# Fitting a minibinder to an OmpA-like domain

How can two short helices cover a surface that is part hydrocarbon and part charge? This site, on an OmpA-like domain-containing protein from Gammaproteobacteria, sets aromatic rings and alanines among serines, arginines and an aspartate. A binder must bury the nonpolar atoms while leaving polar groups a partner or access to water.

Target: MKQLTLIILFLTGINVAYAQTTLPFPTTEAEIVQALTPQPDSQRQRKGFGTEGKGVKAIRDDNPKVGALILFDFNSAQIKSESYSLLREFANALQGGLSDTQIIIAGHTDNSGTEAYNLKLSKQRARAVRAFLISAYDIADNRLTIKAFGESQPIETNNTESGQMKNRRVEFIRE

Starting binder: NPSSEEKAALAALVAEQEPVLAGMLKRLDRIVRNGDDGADDEDTRYLISFIEQIQKELAEAAKKQ

Computed backbone of the complex, before any changes:
């Protein structure tokens, strides 16, 4: 949070940027497209622009992203068929309103198990989700990259079952 | 005996899986006919694994219907 005032002047900007750091979990094509569509007033992120605009990376915290509670078998990257409808909604979004986008599929776990194990599991799960979208819906493979974070990026406390459930997620991040 | 709600949920799951399986089988056929045209070995292993999983679940669902 840079200057607090632009704080007041970017009420909507900072409030929106703050709300953008709150991870939404959309479940329909329309919600997914909407959540992954950049807001018009992204000028606050342009400070990194001075470093990004000439072959440098976009500011990571400003990239639109959503969570998905894709169900896997225990300690496995095998996607449960109960999640196929959610993955269809993502595929429809990628073929429709997001058809020109590059997407990072990021795997996350709770803190059960070792860091090394969870990093590997999260990578396998992100790869499985990517492979599912390519295989079932012909999403172009060069549109989808993966990242794996294991347990290093919790969004809720790991001290409750409900918090751990939210941390066991896949994120779709628009580049 | 499963309830009518359970039968409806199973039917919905089957209806979701069949088009997915058909698409994956078509993709596998393209890979086999054209070689690994555009697909790497890991992607092909995932594809086969998905097909096997869905075929098993559909067979199990058929026993319950």
């Amino acid at each position: 949070m840079k200057q607090l005032t632009l704080i007041i002047l970017f009420l909507t900007g900072i409030n929106v940027a703050y709300a953008q750091t709150t991870l939404p979990f959309p479940t329909t094509e329309a919600e997914i497209v909407q959540a992954l569509t950049p807001q018009p007033d992204s000028q606050r992120q342009r400070k990194g622009f001075g470093t990004e605009g000439k072959g440098v990376k976009a500011i990571r915290d400003d990239n639109p992203k959503v969570g998905a509670l894709i169900l896997f078998d225990f300690n496995s990257a095998q996607i449960k068929s109960e999640s196929y409808s959610l993955l269809r909604e993502f595929a429809n979004a990628l073929q429709g309103g997001l058809s020109d986008t590059q997407i990072i599929i990021a795997g996350h776990t709770d803190n059960s198990g070792t860091e090394a194990y969870n990093l590997k599991l999260s990578k396998q799960r992100a790869r499985a989700v990517r492979a599912f979208l390519i295989s079932a819906y012909d999403i172009a493979d060069n549109r989808l990259t993966i990242k794996a974070f294991g347990e290093s990026q919790p969004i809720e406390t790991n001290n409750t079952e409900s918090g751990q459930m939210k941390n066991r997620r896949v994120e779709f991040i628009r580049e | 005996n499963p309830s009518s709600e359970e039968k409806a949920a199973l039917a919905a799951l089957v209806a979701e899986q069949e088009p997915v399986l058909a698409g994956m089988l078509k993709r596998l056929d393209r890979i086999v006919r054209n070689g690994d045209d555009g697909a790497d070995d890991e992607d092909t292993r995932y594809l086969i694994s998905f097909i096997e999983q869905i075929q098993k679940e559909l067979a199990e669902a058929a026993k319950k219907q």

All structures and outcomes here are computed, and no binding has been measured. Each design edits the binder and is compared with the working design, the best so far. Edited positions are the binder's; the residues they contact are the target's.

## 1. E42Q+F50L

What does this pair do on the second helix?

Result: It scores far below the start. Position 42 loses its salt bridge to R127. F50 lay against A128, A131 and F132, whereas the smaller leucine meets Y84 and F132. The binder shifts, and its E16 loses a salt bridge to R88, so the cost may be spread across the interface.

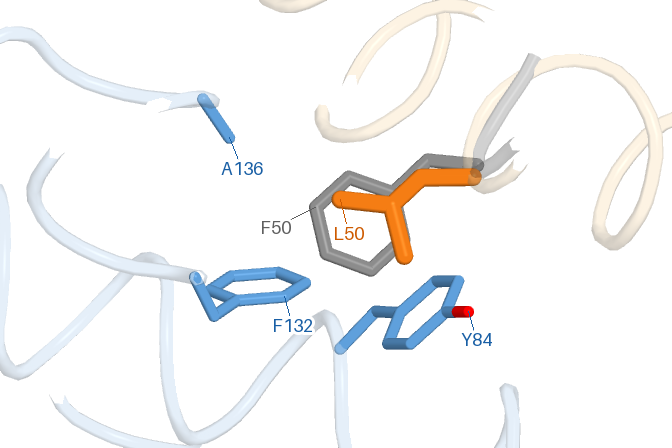
F50L near Y84, F132 and A136, with the old side chain gray, the new one orange and target residues blue. The close-ups each come from a single predicted structure, whose polar contacts are dashed; some don't hold up in repeat predictions, and the text doesn't count them.

## 2. E16L+V20N+E57I

What if polar and nonpolar side chains trade places?

Result: Predicted affinity is much lower, with no reliable pose. Leucine cannot keep E16's salt bridge to R88, nor isoleucine E57's hydrogen bond to S81. Asparagine puts a polar amide where V20 meets F132.

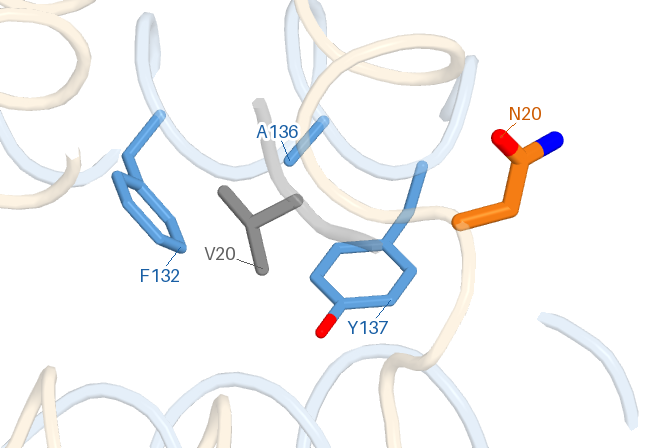
V20N beside F132, A136 and Y137.

## 3. Q17M+E42Q+F50N

How do a methionine and two amides fare?

Result: They score above the start and become the working design. M17 keeps glutamine's contacts with S81 and Y84, using a greasier side chain. Q42 rests against R127 without the salt bridge. N50 trades phenylalanine's packing for a hydrogen bond to Q78, and the binder's E16 gains packing against R88. No single edit can be credited.

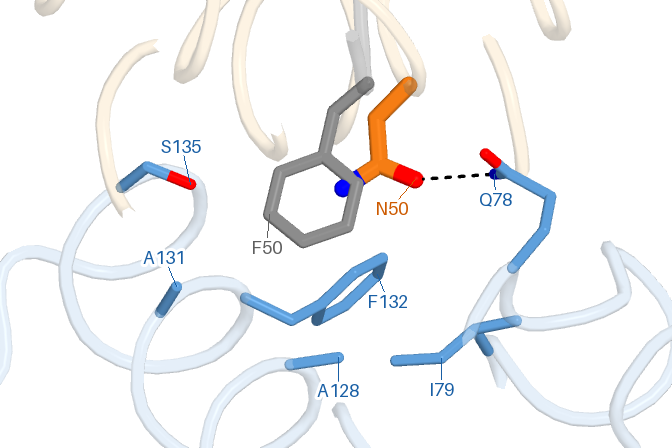
F50N with Q78, A128, A131 and F132.

## 4. L13Y+R27A+I54P

What follows from editing both helices this way?

Result: The design ranks far lower and cannot be placed with confidence. L13 touched S81, R27 touched S135 and I54 touched Y84. Tyrosine adds bulk, alanine shortens reach, and proline probably disrupts the second helix.

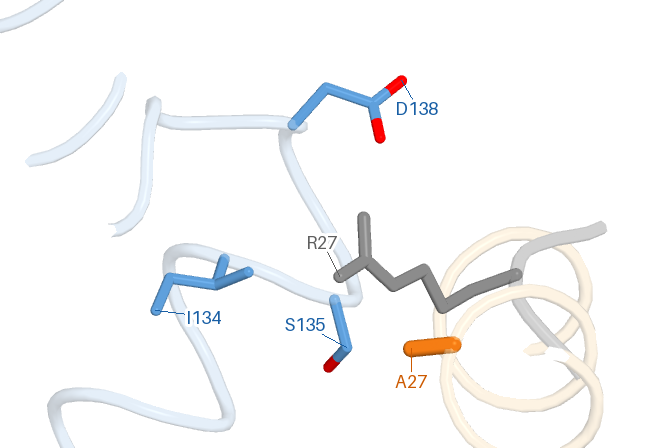
R27A near I134, S135 and D138.

## 5. R27A+Y46R

Can an arginine come off one helix and go onto the other?

Result: This is expected to hurt badly, and the pose is uncertain. Besides shortening the side chain at S135, it removes a ring that lies across A77, R127, A128 and A131 and hydrogen-bonds to the Q124 backbone. The new arginine may also repel R127.

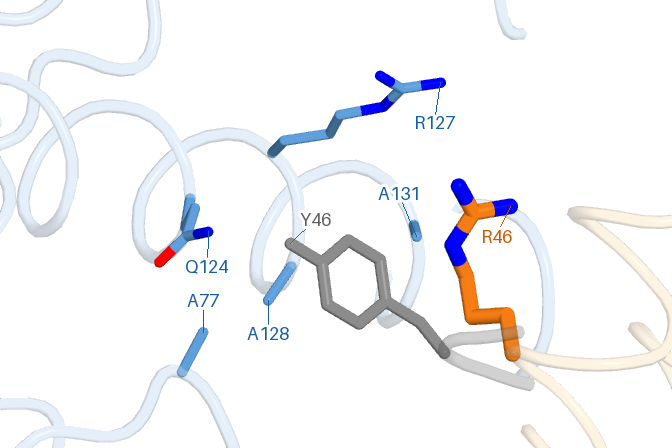
Y46R among A77, Q124, R127, A128 and A131.

## 6. G23P+R27M

How does the first helix take these edits?

Result: They are predicted to be strongly deleterious, leaving no dependable pose. G23 only grazed S135 and A136, and R27 leaned on S135. Methionine could plausibly do likewise, so suspicion falls on proline, which lacks the backbone hydrogen a helix needs.

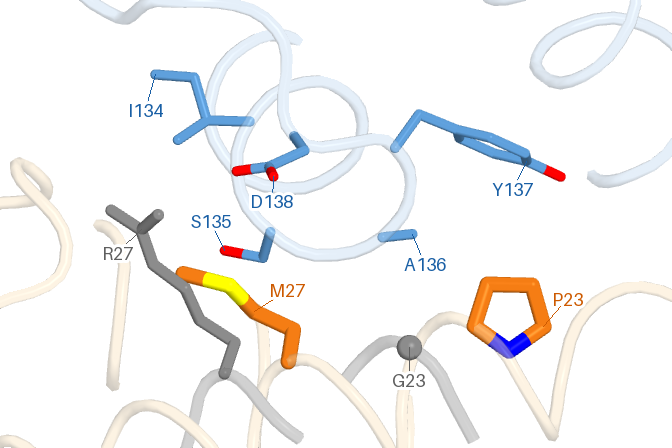
G23P+R27M beside S135, A136 and D138.

## 7. E16R+R30Q

What happens when two charges change?

Result: The pair is predicted to be neutral and is not kept. R16 gives up the R88 salt bridge but retains Y84 and hydrogen-bonds to the S81 backbone. Q30 loses arginine's bridge to D138. Neither bridge seems essential, though the new bond may compensate.

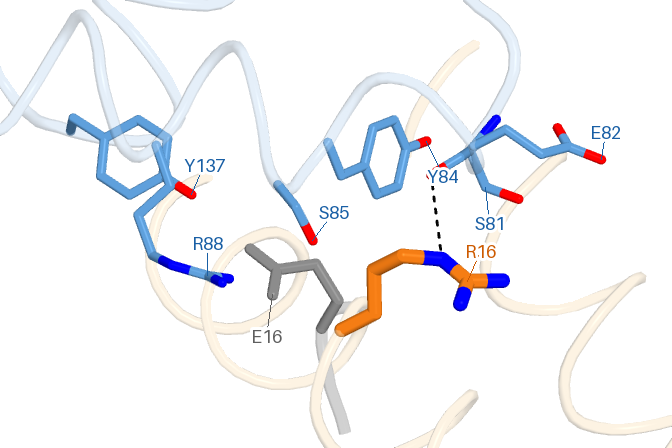
E16R near S81, Y84, S85 and R88.

## 8. D43L+L47S+Q53M

What comes of moving polar groups along the second helix?

Result: The design scores far below the working design, without a credible pose. Leucine cannot replace D43's salt bridge to R127, nor methionine Q53's hydrogen bonds to Q78 and the I79 backbone. L47 scarcely reaches S135, but may support the binder's own core.

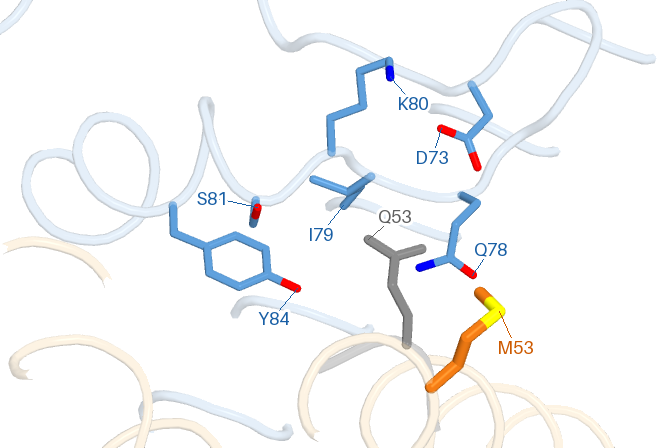
Q53M near Q78, I79 and Y84.

## 9. G23Y+M24W

How do two aromatic rings fare here?

Result: Predicted affinity is far lower, and placement is unreliable. Flexible M24 fitted against F132, S135 and A136, with G23 just brushing the last two. Two rigid rings may crowd this patch.

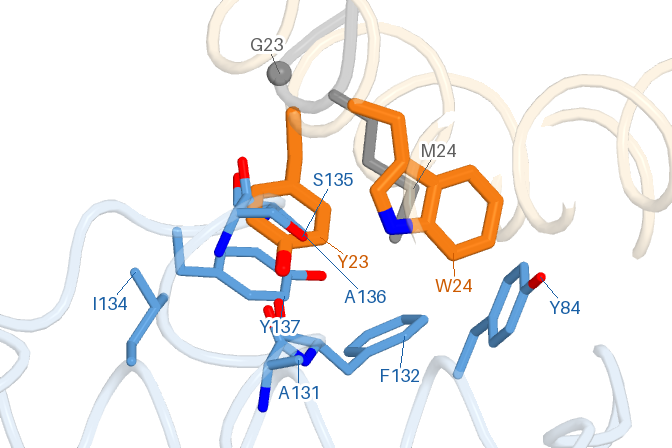
G23Y+M24W facing F132, S135 and A136.

## 10. E16W+M17E+Q53I

What if the acid moves along by one and Q53 turns nonpolar?

Result: The design ranks much lower, with no trustworthy pose. Tryptophan removes the R88 salt bridge, glutamate brings charge to M17's contact with S81 and Y84, and isoleucine cannot form Q53's hydrogen bonds. Partly burying the new charge could be costly.

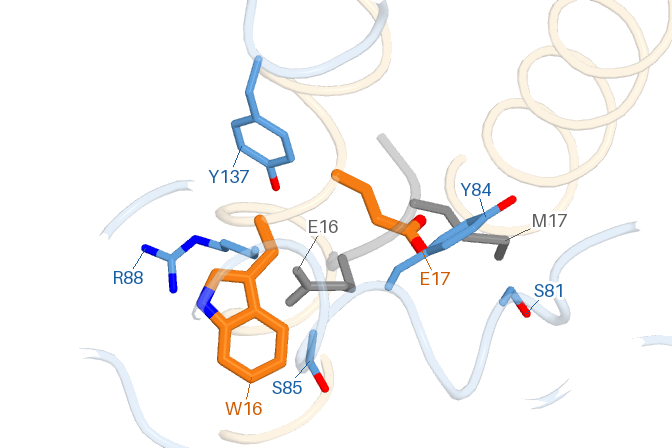
E16W+M17E near S81, Y84 and R88.

## 11. G23Q+R27H

What do glutamine and histidine do at these positions?

Result: They are predicted to be beneficial and join the working design. Q23 reaches further than glycine, lying against A136 and hydrogen-bonding to D138; it also suits a helix better. H27 keeps arginine's contact with S135. The gain belongs to the pair, and comes although the binder's Q53 loses its bonds to Q78 and I79.

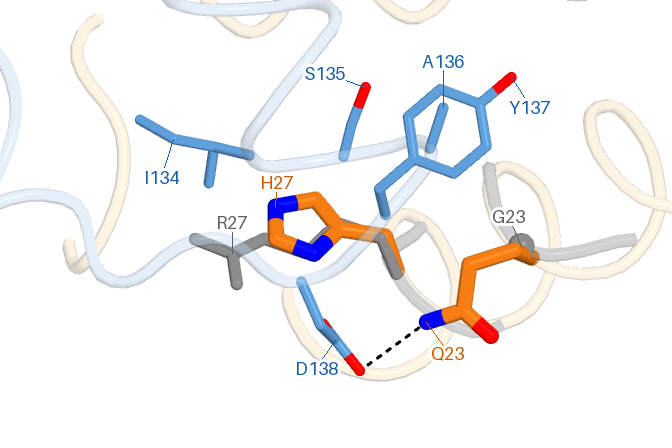
G23Q+R27H beside S135, A136 and D138.

## 12. N50H+E57R

Can larger polar side chains serve here?

Result: They are expected to hurt greatly, and no clear pose emerges. N50 hydrogen-bonded to Q78, and E57 to S81. Both replacements can form hydrogen bonds, but their size and geometry may not match these partners.

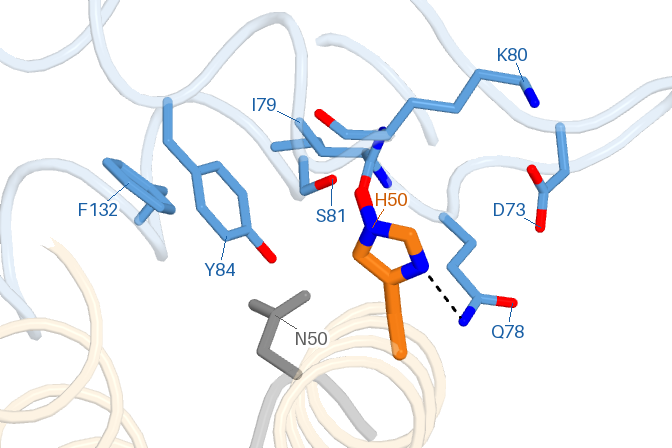
N50H near Q78, I79 and Y84.

## 13. M17Y+Q42W

What does one new ring on each helix do?

Result: The pair scores far below the working design. Y17 keeps S81 and Y84 and adds a hydrogen bond to S81, while W42 extends from R127 to A128. The binder's Y46 gains backbone bonds too. However, L13 loses S81, V20 loses F132 and M24 loses S135, suggesting that local gains unseat the first helix.

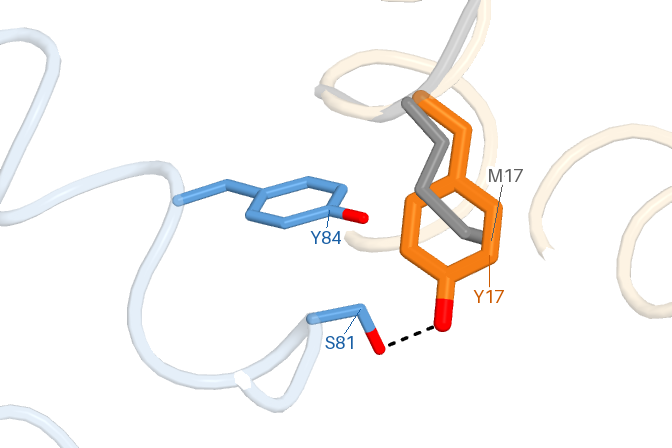
M17Y against S81 and Y84.

## 14. H27N+D40R+L47K

What comes of an amide and two positive side chains?

Result: Predicted affinity is much lower, and the pose is unresolved. H27 touched S135, L47 hardly did, and D40, in the loop, had no lasting partner. These contacts explain little; lysine may disturb the binder's core.

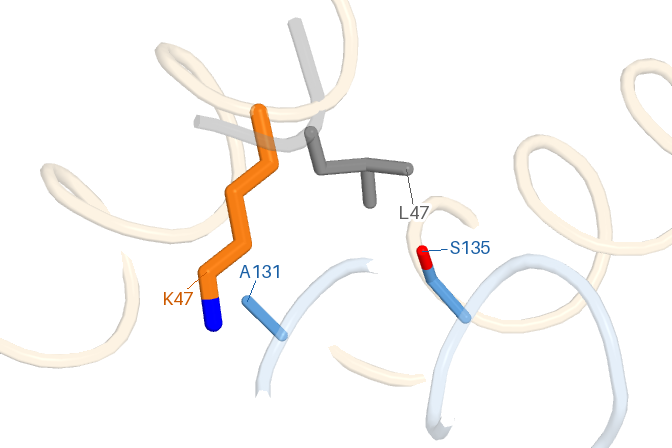
L47K near A131 and S135.

## 15. Q53E+I54T+E57Q

How do three swaps of similar size fare?

Result: They rank far lower, with no convincing pose. Q53 now only skims Q78, but I54 covers Y84 and E57 bonds to S81. Threonine offers the ring less hydrocarbon, and uncharged glutamine may accept the serine's hydrogen bond more weakly.

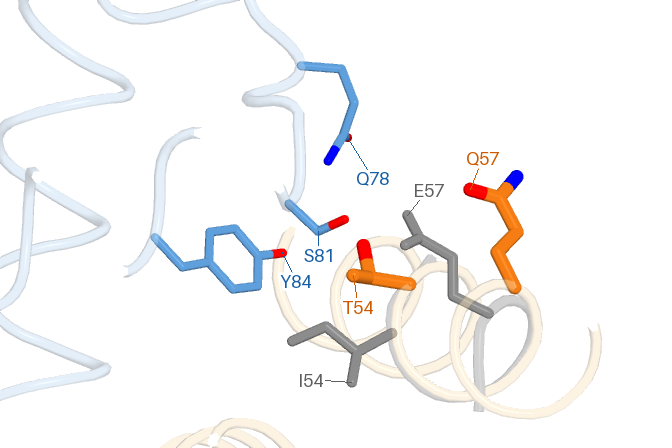
I54T+E57Q near Q78, S81 and Y84.

## 16. E16D+E57A

What if two glutamates are shortened?

Result: The effect is predicted to be strongly deleterious. D16 keeps the R88 salt bridge but loses its packing on Y84, S85 and R88, and A57 loses S81. Although the binder's Q53 gains hydrogen bonds, M17 leaves S81, V20 leaves Y84 and D43 releases R130. Charge alone seems insufficient at position 16.

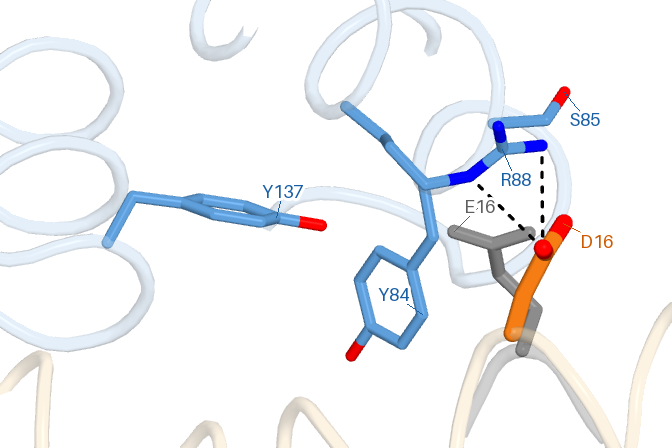
E16D near Y84, S85 and R88.

## 17. H27E+D43N+L47V

What happens when a negative charge moves between helices?

Result: The design scores far below the working design and has no secure pose. Asparagine cannot keep D43's salt bridges to R127 and R130. Glutamate replaces H27 at S135, where nearby D138 may repel it, and valine shortens a side chain that only brushed S135.

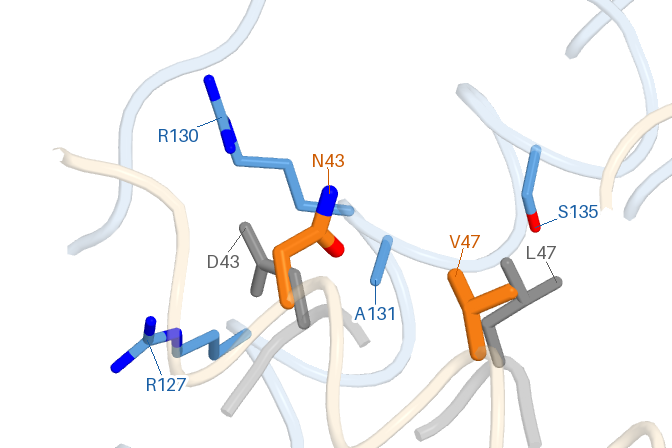
D43N+L47V near R127, R130, A131 and S135.

## What does this target want from a binder?

The best is design 11, which carries Q17M+G23Q+R27H+E42Q+F50N, ranks higher than the start and has a confidently predicted interface.

Final binder: NPSSEEKAALAALVAEMEPVLAQMLKHLDRIVRNGDDGADDQDTRYLISNIEQIQKELAEAAKKQ

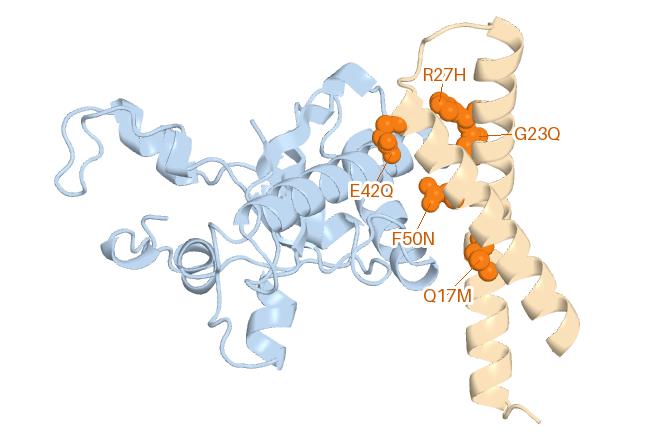
The final complex, with the target pale blue, the binder pale orange and side chains that differ from the start as orange spheres.

The predictions favor moderate-sized nonpolar side chains over the target's aromatic patch: binder M17, V20 and I54 on Y84, and V20 and M24 on F132. Binder Y46 spreads a ring across A128 and A131 and bonds to the Q124 backbone.

Around these, they favor polar groups with matching reach: binder D43 for R127 and R130, Q23 for D138, S49 and N50 for Q78, and E57 for S81. Position 16 appears to need enough length to touch Y84, with either charge, while H27 and Q42 rest on S135 and R127.

They disfavor helical prolines, bulky rings at 17, 23, 24 and 42, and replacing D43, Y46, L47, I54 or E57. Because edits always came in groups, these warnings apply to combinations and remain inferences for any single position.